A minibinder for an EAL domain-containing protein: substitutions at the interface

The target is an EAL domain-containing protein from Thiolapillus sp., and the binder is a minibinder of 63 residues.

Target sequence: MTRTAGAQIGCQRPSRFWGRAQFFTQSMNRELNRRQDLEIRLRQALQLEQFGLHYQPQLDLTTGELVSCEALIRWEVPGEGMISPDDFLPVAERSDLINTIGEWVIKEACRQRRKWKDQGFDLRVDINISGRQFFIMTCFPLSGVF

Starting binder sequence: MVKVNILGLEFYFPDDAKEFDEPRPPLVFILRKEDGRKVRVELFFYKDENGKLRADYKETEID

Predicted starting complex, target first:
């Protein structure tokens, strides 16, 4: 995303919404500080095992069958609860973290699909990581072939 | 999101609060096993004593 970081601290851009850059500049400073804090914490989250996947079922409305599920990344921080992907994924996408997080998601989804397959259920798991190259396909057992 | 463990499968379902202010019919769907057998799952949503949305289910093997 090429959103200008023209939210330079102290740099004022004309605001056409309220006519004065002062409100815009203060809001941009708070947002920048939030993003920097999230990036630092994101770098540690994998090592601290703070990521998980929630699986949301997808039903074929014609047959009523559960045909697949979507793996949704979740970030839970002790003492703070769950941090919305809408808040942290844009930060990860702007850094080198999105590739590392994406790799973790794929591995974890494959592990879960193998567990379900061992239980006798062969469900397709769809992986959708916003703003990056999507790997949209059935998650295959890594131990079997790939 | 409501977490439900159905036959060992852990799923999360959307929990729109307004949809649960009134009695809600069960969500019914079919799970297909790898050997081709089908299980009809009937999922019931309810609020516990603390107002937290919960779910339970029953299953019926389809002949």
């Amino acid at each position: 995303m090429t959103r200008t970081a023209g939210a330079q601290i102290g740099c004022q851009r004309p605001s056409r919404f309220w006519g004065r850059a002062q409100f815009f500049t203060q809001s941009m400073n708070r947002e920048l500080n939030r993003r920097q804090d999230l990036e630092i914490r994101l770098r540690q989250a994998l090592q601290l095992e703070q990521f998980g996947l929630h699986y949301q079922p997808q039903l074929d409305l014609t047959t009523g069958e559960l045909v697949s599920c979507e793996a949704l990344i979740r970030w839970e921080v002790p003492g703070e609860g769950m941090i919305s992907p809408d808040d942290f994924l844009p930060v990860a996408e702007r850094s080198d973290l999105i590739n590392t997080i994406g790799e973790w998601v794929i591995k974890e989804a494959c592990r879960q699909r193998r567990k379900w397959k061992d239980q006798g259920f062969d469900l397709r798991v769809d992986i959708n990581i916003s703003g990056r190259q999507f790997f949209i396909m059935t998650c295959f057992p890594l131990s079997g072939v790939f | 999101m409501v977490k439900v463990n159905i036959l060992g499968l852990e799923f999360y379902f959307p929990d729109d609060a307004k949809e649960f202010d009134e009695p809600r019919p069960p969500l019914v769907f079919i799970l297909r096993k790898e050997d081709g057998r089908k299980v009809r799952v009937e999922l019931f949503f309810y609020k516990d004593e603390n107002g937290k949305l919960r779910a339970d289910y029953k299953e019926t093997e389809i002949d």

Every structure and every outcome described here is computed; none has been measured in an experiment.

The first design carries two substitutions in the binder's loops, leucine 7 to methionine and proline 14 to tyrosine. In the starting design, which serves as the first baseline, Leu7 packs against the target's Phe121 and Pro14 against its Gln56. Relative to the baseline, this pair probably binds about the same, so the baseline stays as it was. Met7 keeps the contact with Phe121. Tyr14 exchanges Gln56 for Leu72 and Arg74, and hydrogen-bonds to His54 and Arg74, while the binder's Tyr12 loses its own hydrogen bond to His54. The gain and the loss may roughly cancel.

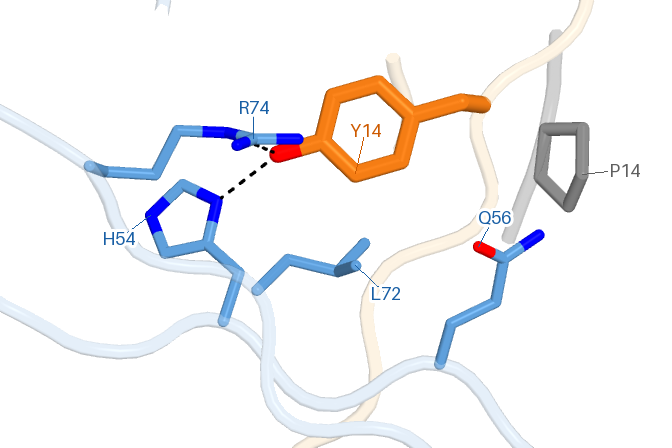
Proline 14 to tyrosine in the binder, with the old side chain in gray, the new one in orange and the target's His54, Gln56, Leu72 and Arg74 in blue. The close-ups each come from a single predicted structure, whose polar contacts are dashed; the text goes by what most predictions agree on, which may be fewer bonds.

The next design changes two strand residues, leucine 9 to threonine and isoleucine 30 to valine. Leu9 packs on the target's Trp116 and Phe121; Ile30 packs on Glu65 and pairs backbone to backbone with Gly64 and Leu66. With both substitutions, the interface is predicted to become far weaker, and neither is kept. The model no longer finds a reliable placement for the binder, so no new contacts can be read. Threonine is smaller and more polar than leucine, which probably suits the target's two aromatic rings less well, but the pair does not show which change matters more.

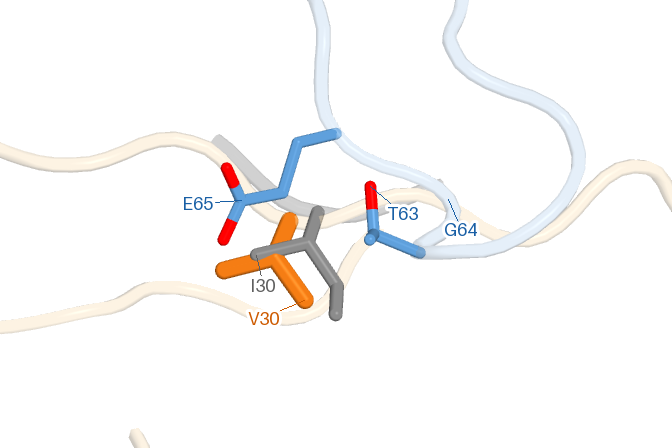
Isoleucine 30 to valine in the binder, beside the target's Thr63, Gly64 and Glu65.

Here phenylalanine 29 becomes tyrosine and glutamate 34 becomes methionine. Phe29 packs on the target's Leu59 and Leu66. Glu34 forms a salt bridge with Lys117, packs on Lys117 and Asp122, and shares a backbone hydrogen bond with Gly120; its negative charge also lies close to that of Asp122. Predicted binding of the target deteriorates with this pair, and the baseline is retained. Met34 keeps the backbone bond and packs on Lys117, Gly120, Phe121 and Asp122, but the salt bridge is gone. Tyr29 touches Pro57 and Leu59, no longer Leu66. Either loss could contribute.

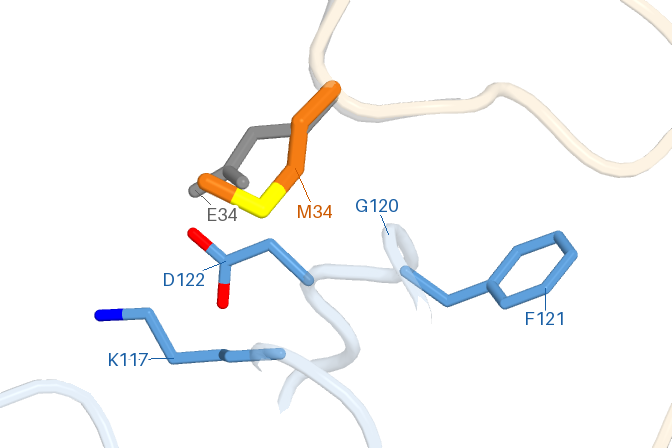
Glutamate 34 to methionine in the binder, with the target's Lys117, Gly120, Phe121 and Asp122.

Another design combines methionine 1 to leucine with tyrosine 12 to serine. Met1 only grazes the target's Gln56, Leu72 and Arg74. Tyr12 packs on His54, hydrogen-bonds to it, and pairs through its backbone with Tyr55. The takeaway for this pair is that binding is expected to deteriorate, and the baseline does not move. Leu1 now packs on His54. Ser12 retains the packing and the backbone pairing but not the hydrogen bond to His54. Serine's much smaller side chain probably offers this part of the target less.

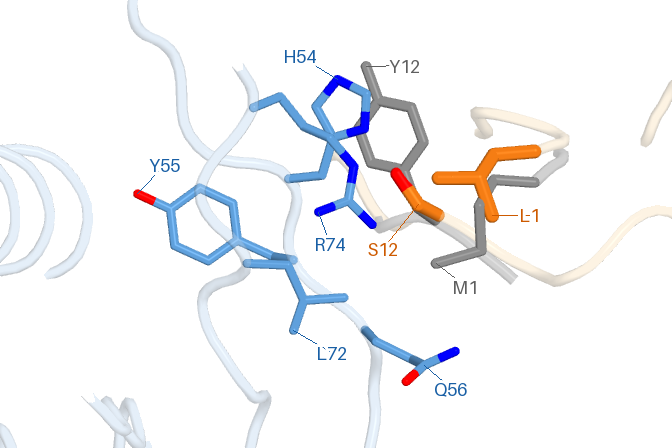
Tyrosine 12 to serine and methionine 1 to leucine in the binder, with the target's His54, Tyr55, Gln56, Leu72 and Arg74.

Three neighbors on one strand change next: leucine 9 to glutamate, phenylalanine 11 to methionine and phenylalanine 13 to tyrosine. Leu9 covers the target's Trp116 and Phe121, Phe11 packs on Pro57, Leu66, Trp116 and Leu123, and Phe13 packs on Pro57. Swap in all three and the binder is predicted to end up far weaker; the baseline stands. The computed complex is too uncertain to give contacts. A charged glutamate in place of leucine is a likely contributor, since it would face largely nonpolar surface, though the three effects cannot be separated.

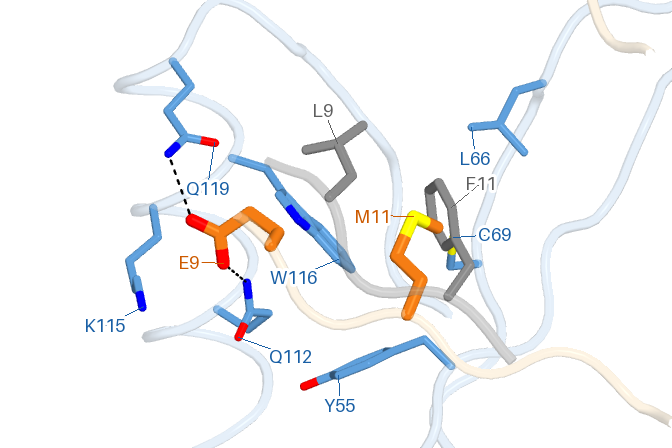
Leucine 9 to glutamate and phenylalanine 11 to methionine in the binder, with the target's Tyr55, Leu66, Cys69, Gln112, Lys115, Trp116 and Gln119.

Leucine 31 to asparagine and glutamate 34 to alanine come together. Leu31 packs on the target's Leu66 and Phe121, while Glu34 holds the salt bridge to Lys117 and the backbone bond to Gly120. Binding was evaluated for this pair, which is predicted to hurt it badly, so both residues revert. No dependable pose emerges. Asparagine is polar where leucine met two nonpolar side chains, and this mismatch may be part of the cause.

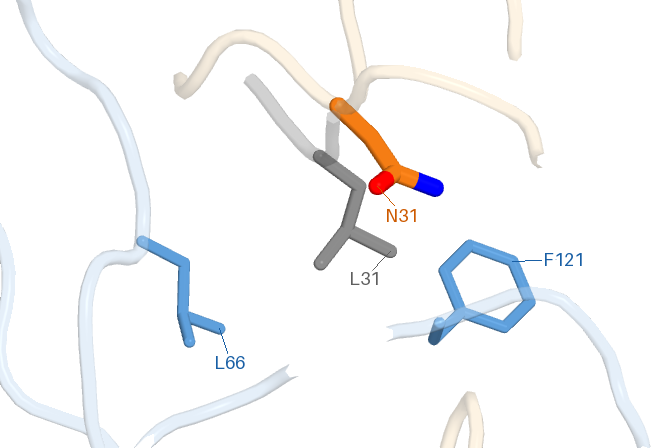
Leucine 31 to asparagine in the binder, laid onto the earlier design's pose, with the target's Leu66 and Phe121.

The following design has arginine 32 to tyrosine and lysine 33 to aspartate. Arg32 makes a salt bridge with the target's Glu65, and Lys33 packs on Phe121. Relative to the baseline, the pair probably binds far worse, and it is dropped. The binder's position cannot be predicted with confidence. Tyrosine cannot replace arginine's positive charge opposite Glu65, and aspartate is shorter than lysine and oppositely charged; both may count against the design.

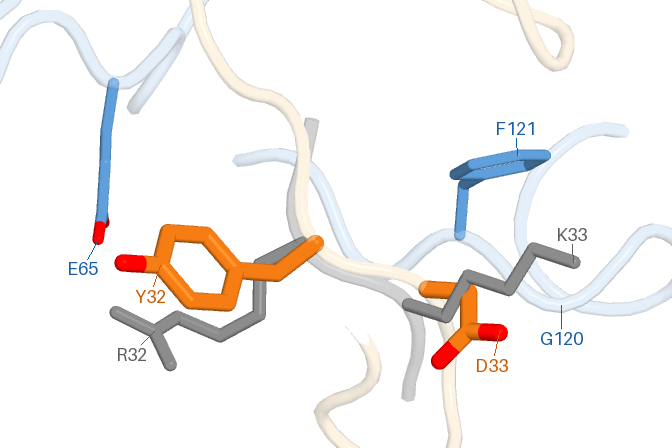
Arginine 32 to tyrosine and lysine 33 to aspartate in the binder, laid onto the earlier design's pose, with the target's Glu65, Gly120 and Phe121.

Leucine 9 to asparagine, glutamate 10 to leucine and tyrosine 12 to arginine make up the next design. Leu9 sits on the target's Trp116 and Phe121, Glu10 brushes Tyr55 and Trp116, and Tyr12 engages His54 and Tyr55. Under these substitutions the interface is predicted to become much weaker, and the baseline is unchanged. Again the model commits to no pose. Asparagine's polarity probably fits poorly against the aromatic pair, but the other two changes may matter as well.

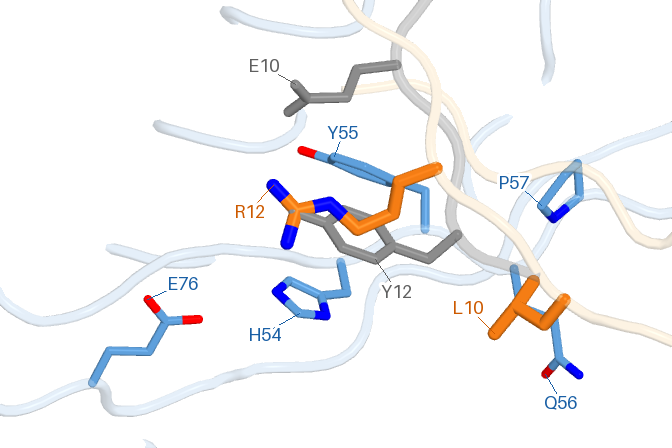
Tyrosine 12 to arginine and glutamate 10 to leucine in the binder, with the target's His54, Tyr55, Gln56, Pro57 and Glu76.

Two loop residues change in this design, glutamate 22 to proline and glutamate 34 to isoleucine. Glu22 has no steady contact with the target; Glu34 has the salt bridge to Lys117 and the nearby like charge of Asp122. Predicted binding of the target improves with this pair, and both substitutions enter the new baseline. Pro22 still touches nothing on the target. Ile34 packs on Lys117, Gly120, Phe121 and Asp122 and keeps the backbone bond to Gly120. Nonpolar contact with Phe121 may repay the lost salt bridge, yet Met34 made the same contacts in a weaker design that also carried Tyr29, so the contacts alone do not settle the matter.

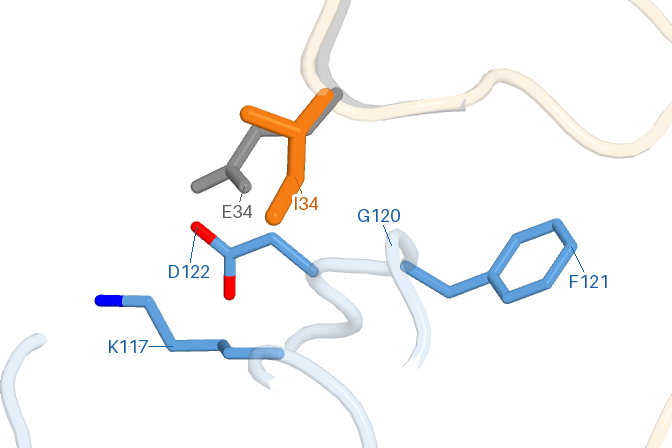
Glutamate 34 to isoleucine in the binder, with the target's Lys117, Gly120, Phe121 and Asp122.

Phenylalanine 11 to leucine is paired with arginine 32 to proline. Phe11 packs on the target's Pro57, Leu66, Trp116 and Leu123, and Arg32 forms its salt bridge with Glu65. The takeaway for this pair is that binding is predicted to improve, and both are carried forward. Leu11 keeps only Pro57 and Trp116, Pro32 packs on Glu65 without a salt bridge, and Ile30 gains contact with Gly64. On paper more is lost than gained, so the contacts do not explain the result.

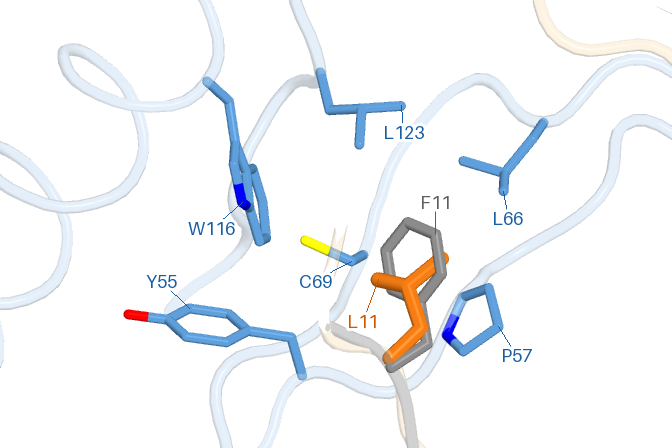
Phenylalanine 11 to leucine in the binder, with the target's Tyr55, Pro57, Leu66, Cys69, Trp116 and Leu123.

Leucine 7 to methionine returns, now with tyrosine 12 to lysine and proline 32 to phenylalanine. Leu7 packs on the target's Phe121, Tyr12 on His54, and Pro32 on Glu65. Swap in these three and the binder is predicted to be far weaker; the baseline holds. The binder moves to a different pose, where Lys12 forms a salt bridge with Asp126 and pairs through its backbone with Ile127 and Ile129, Met7 makes a backbone hydrogen bond to Arg113, and Phe32 packs on Phe146. Lysine's charge may favor the acidic Asp126 over the original site.

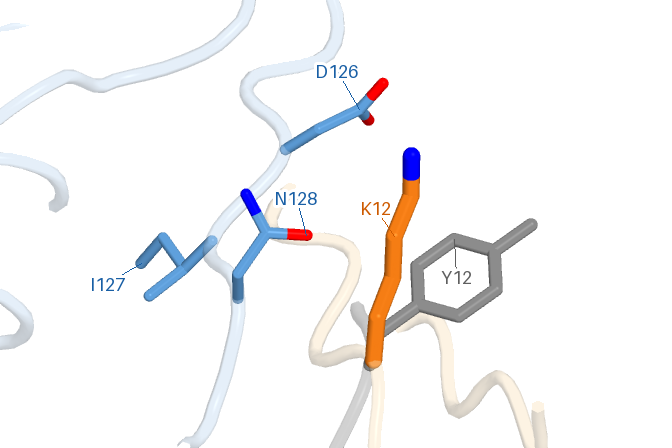
Tyrosine 12 to lysine in the binder, with the old binder laid onto the new pose and the target's Asp126, Ile127 and Asn128.

Alanine 17 to glycine, proline 26 to alanine and leucine 27 to tyrosine all fall at positions without steady contact with the target. Binding was evaluated for the three together, which are predicted to help it, and all three join the baseline. Tyr27 now just reaches the target's Leu59, while Ile30 loses its packing on Gly64. Such small changes do not account for the gain, and its source among the three remains open.

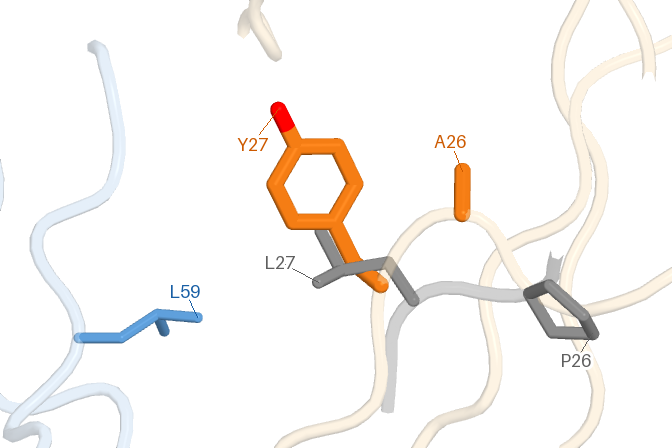
Leucine 27 to tyrosine and proline 26 to alanine in the binder, near the target's Leu59.

Next come leucine 9 to tyrosine, tyrosine 12 to asparagine and proline 32 to tyrosine. The residues replaced pack on the target's Trp116 and Phe121, on His54, and on Glu65 respectively. Relative to the baseline, this design probably binds far worse, and nothing is kept. No trustworthy placement results. Tyrosine is larger than leucine and may not fit at position 9, while Asn12 gives up an aromatic ring beside His54.

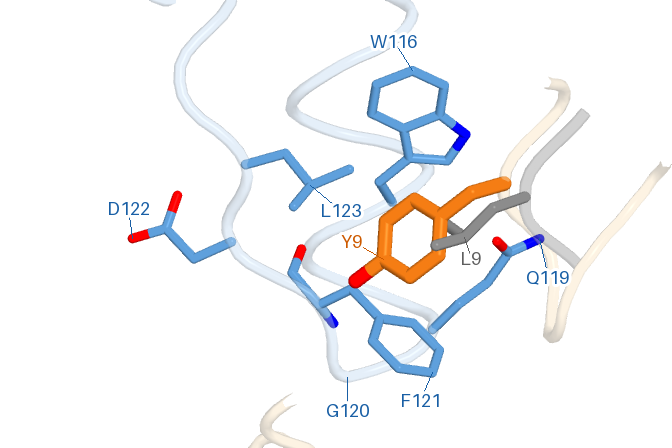
Leucine 9 to tyrosine in the binder, laid onto the earlier design's pose, with the target's Trp116, Gln119, Gly120, Phe121, Asp122 and Leu123.

Isoleucine 30 to valine is tried again, this time with isoleucine 34 to phenylalanine. Ile30 pairs with the target's Gly64 and Leu66 and packs on Glu65; Ile34 packs around Phe121. With both changed, the interface is predicted to become far weaker, and the isoleucines stay. The binder shifts elsewhere: Val30 hardly meets Lys107, and Phe34 packs on Arg114. Phenylalanine's greater bulk may be hard to fit at the original site.

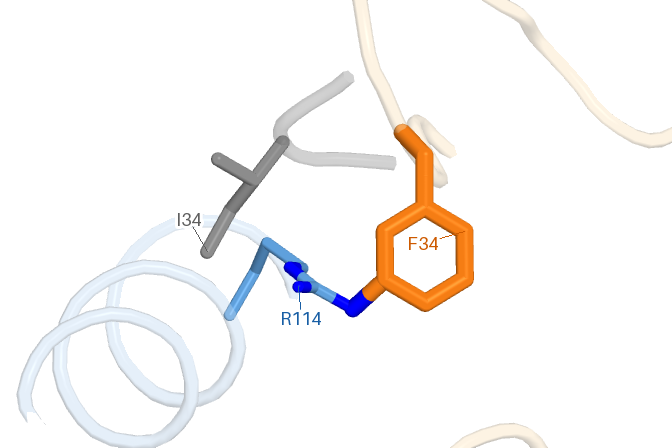
Isoleucine 34 to phenylalanine in the binder, with the old binder laid onto the new pose and the target's Arg114.

Glycine 8 to alanine, leucine 9 to valine and proline 32 to valine form another design. Gly8 lightly touches the target's Trp116 and Gln119, Leu9 packs on Trp116 and Phe121, and Pro32 on Glu65. Predicted binding of the target deteriorates sharply, and the baseline remains. The complex is not resolved with confidence. Valine is nonpolar like leucine but smaller, so it may fill the space at position 9 less well.

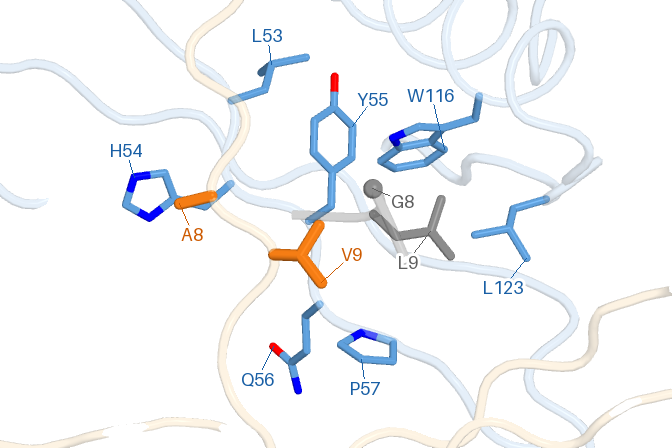
Leucine 9 to valine and glycine 8 to alanine in the binder, laid onto the earlier design's pose, with the target's Leu53, His54, Tyr55, Gln56, Pro57, Trp116 and Leu123.

This design restores phenylalanine at position 11 in place of leucine, and adds tyrosine 12 to leucine and lysine 38 to alanine. Leu11 packs on the target's Pro57 and Trp116, Tyr12 engages His54, and Lys38 forms a salt bridge with Glu65. The takeaway is that binding is predicted to deteriorate greatly, and the baseline is kept. Phe11 gains Cys69 and Leu123, but Leu12 retains only the backbone pairing with Tyr55, and Ala38 touches nothing. Losing both polar links, to His54 and to Glu65, probably outweighs the added packing.

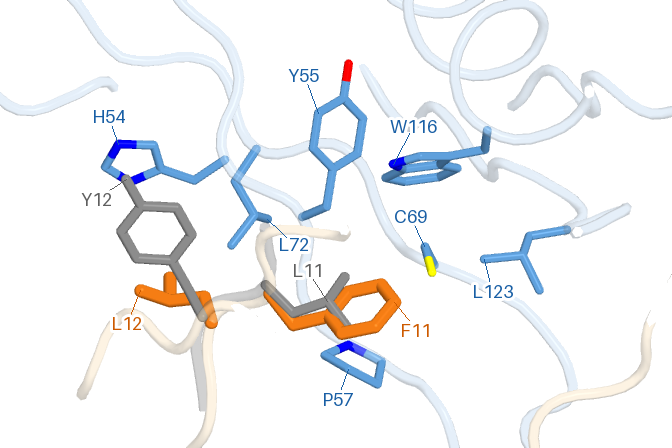
Leucine 11 to phenylalanine and tyrosine 12 to leucine in the binder, with the target's His54, Tyr55, Pro57, Cys69, Leu72, Trp116 and Leu123.

Leucine 9 to arginine, leucine 31 to phenylalanine and isoleucine 34 to lysine follow. All three original residues pack on the target's Phe121, Leu9 also on Trp116, and Ile34 also on Lys117, Gly120 and Asp122. Swap them in and the binder is predicted to be far weaker, so they are discarded. The prediction gives no firm pose. Two new positive charges in a largely nonpolar contact area are a plausible cause, and Lys34 would also approach the like charge of Lys117.

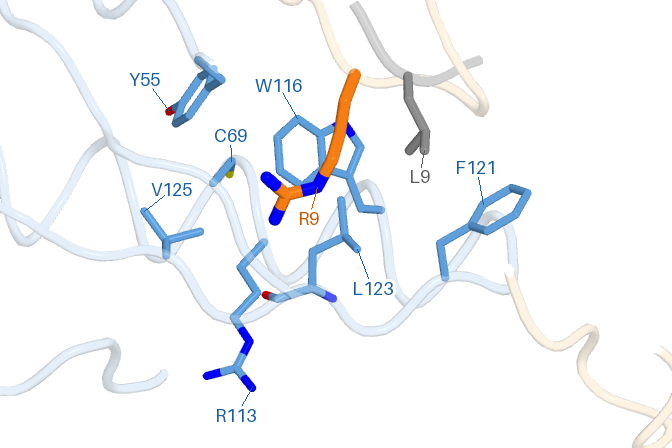
Leucine 9 to arginine in the binder, laid onto the earlier design's pose, with the target's Tyr55, Cys69, Arg113, Trp116, Phe121, Leu123 and Val125.

Leucine 9 to glutamate reappears with leucine 11 to methionine. Leu9 packs on the target's Trp116 and Phe121, and Leu11 on Pro57 and Trp116. Binding was evaluated for the pair, which is predicted to hurt it severely, and the baseline is left intact. Glu9 touches Tyr55, Gln112 and Trp116 but loses Phe121; Met11 keeps its contacts and adds Cys69. Elsewhere, Pro14 and Pro32 lose their packing on Gln56 and Glu65. Glutamate's charge is probably a poor match for the ring of Phe121.

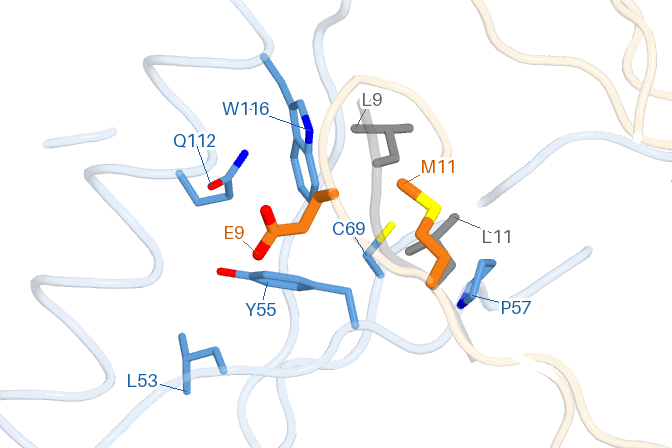
Leucine 9 to glutamate and leucine 11 to methionine in the binder, with the old binder laid onto the new pose and the target's Leu53, Tyr55, Pro57, Cys69, Gln112 and Trp116.

The best design overall is therefore the one completed by glycine 17, alanine 26 and tyrosine 27, on top of leucine 11, proline 22, proline 32 and isoleucine 34. It is predicted to bind far better than the starting design.

Final binder sequence: MVKVNILGLELYFPDDGKEFDPPRPAYVFILPKIDGRKVRVELFFYKDENGKLRADYKETEID

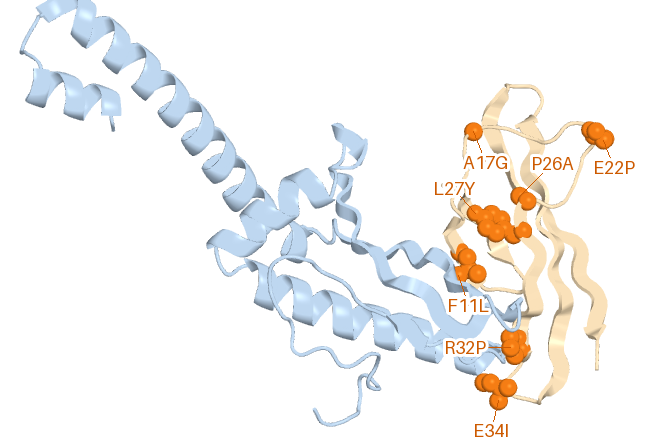
The whole final complex, with the target in pale blue, the binder in pale orange and the side chains that differ from the start as orange spheres.

What this target wants from a binder, as far as the predictions show, is a nonpolar center with a few well-placed polar links. Position 9 faces the target's Trp116 and Phe121, and the predictions favor leucine there: threonine, asparagine, glutamate, arginine, tyrosine and valine all appear only in far weaker designs, though always with other changes. Position 11 favors leucine against Pro57 and Trp116. Position 31 is best left as leucine and position 30 as isoleucine, again with the caution that their replacements never came alone.

Position 12 favors tyrosine, which both packs on His54 and hydrogen-bonds to it; serine, arginine, lysine, asparagine and leucine all accompany losses. Position 34 favors isoleucine near Phe121, while methionine, alanine, phenylalanine and lysine appear in weaker designs. Near Glu65, proline at position 32 is accepted while Lys38 supplies a salt bridge, and the one design without Lys38 is far weaker. The predictions advise against putting charge or polarity at position 9, and against assuming that more contacts mean tighter binding: the gains from leucine 11 with proline 32, and from the three changes at positions 17, 26 and 27, are not explained by the contacts.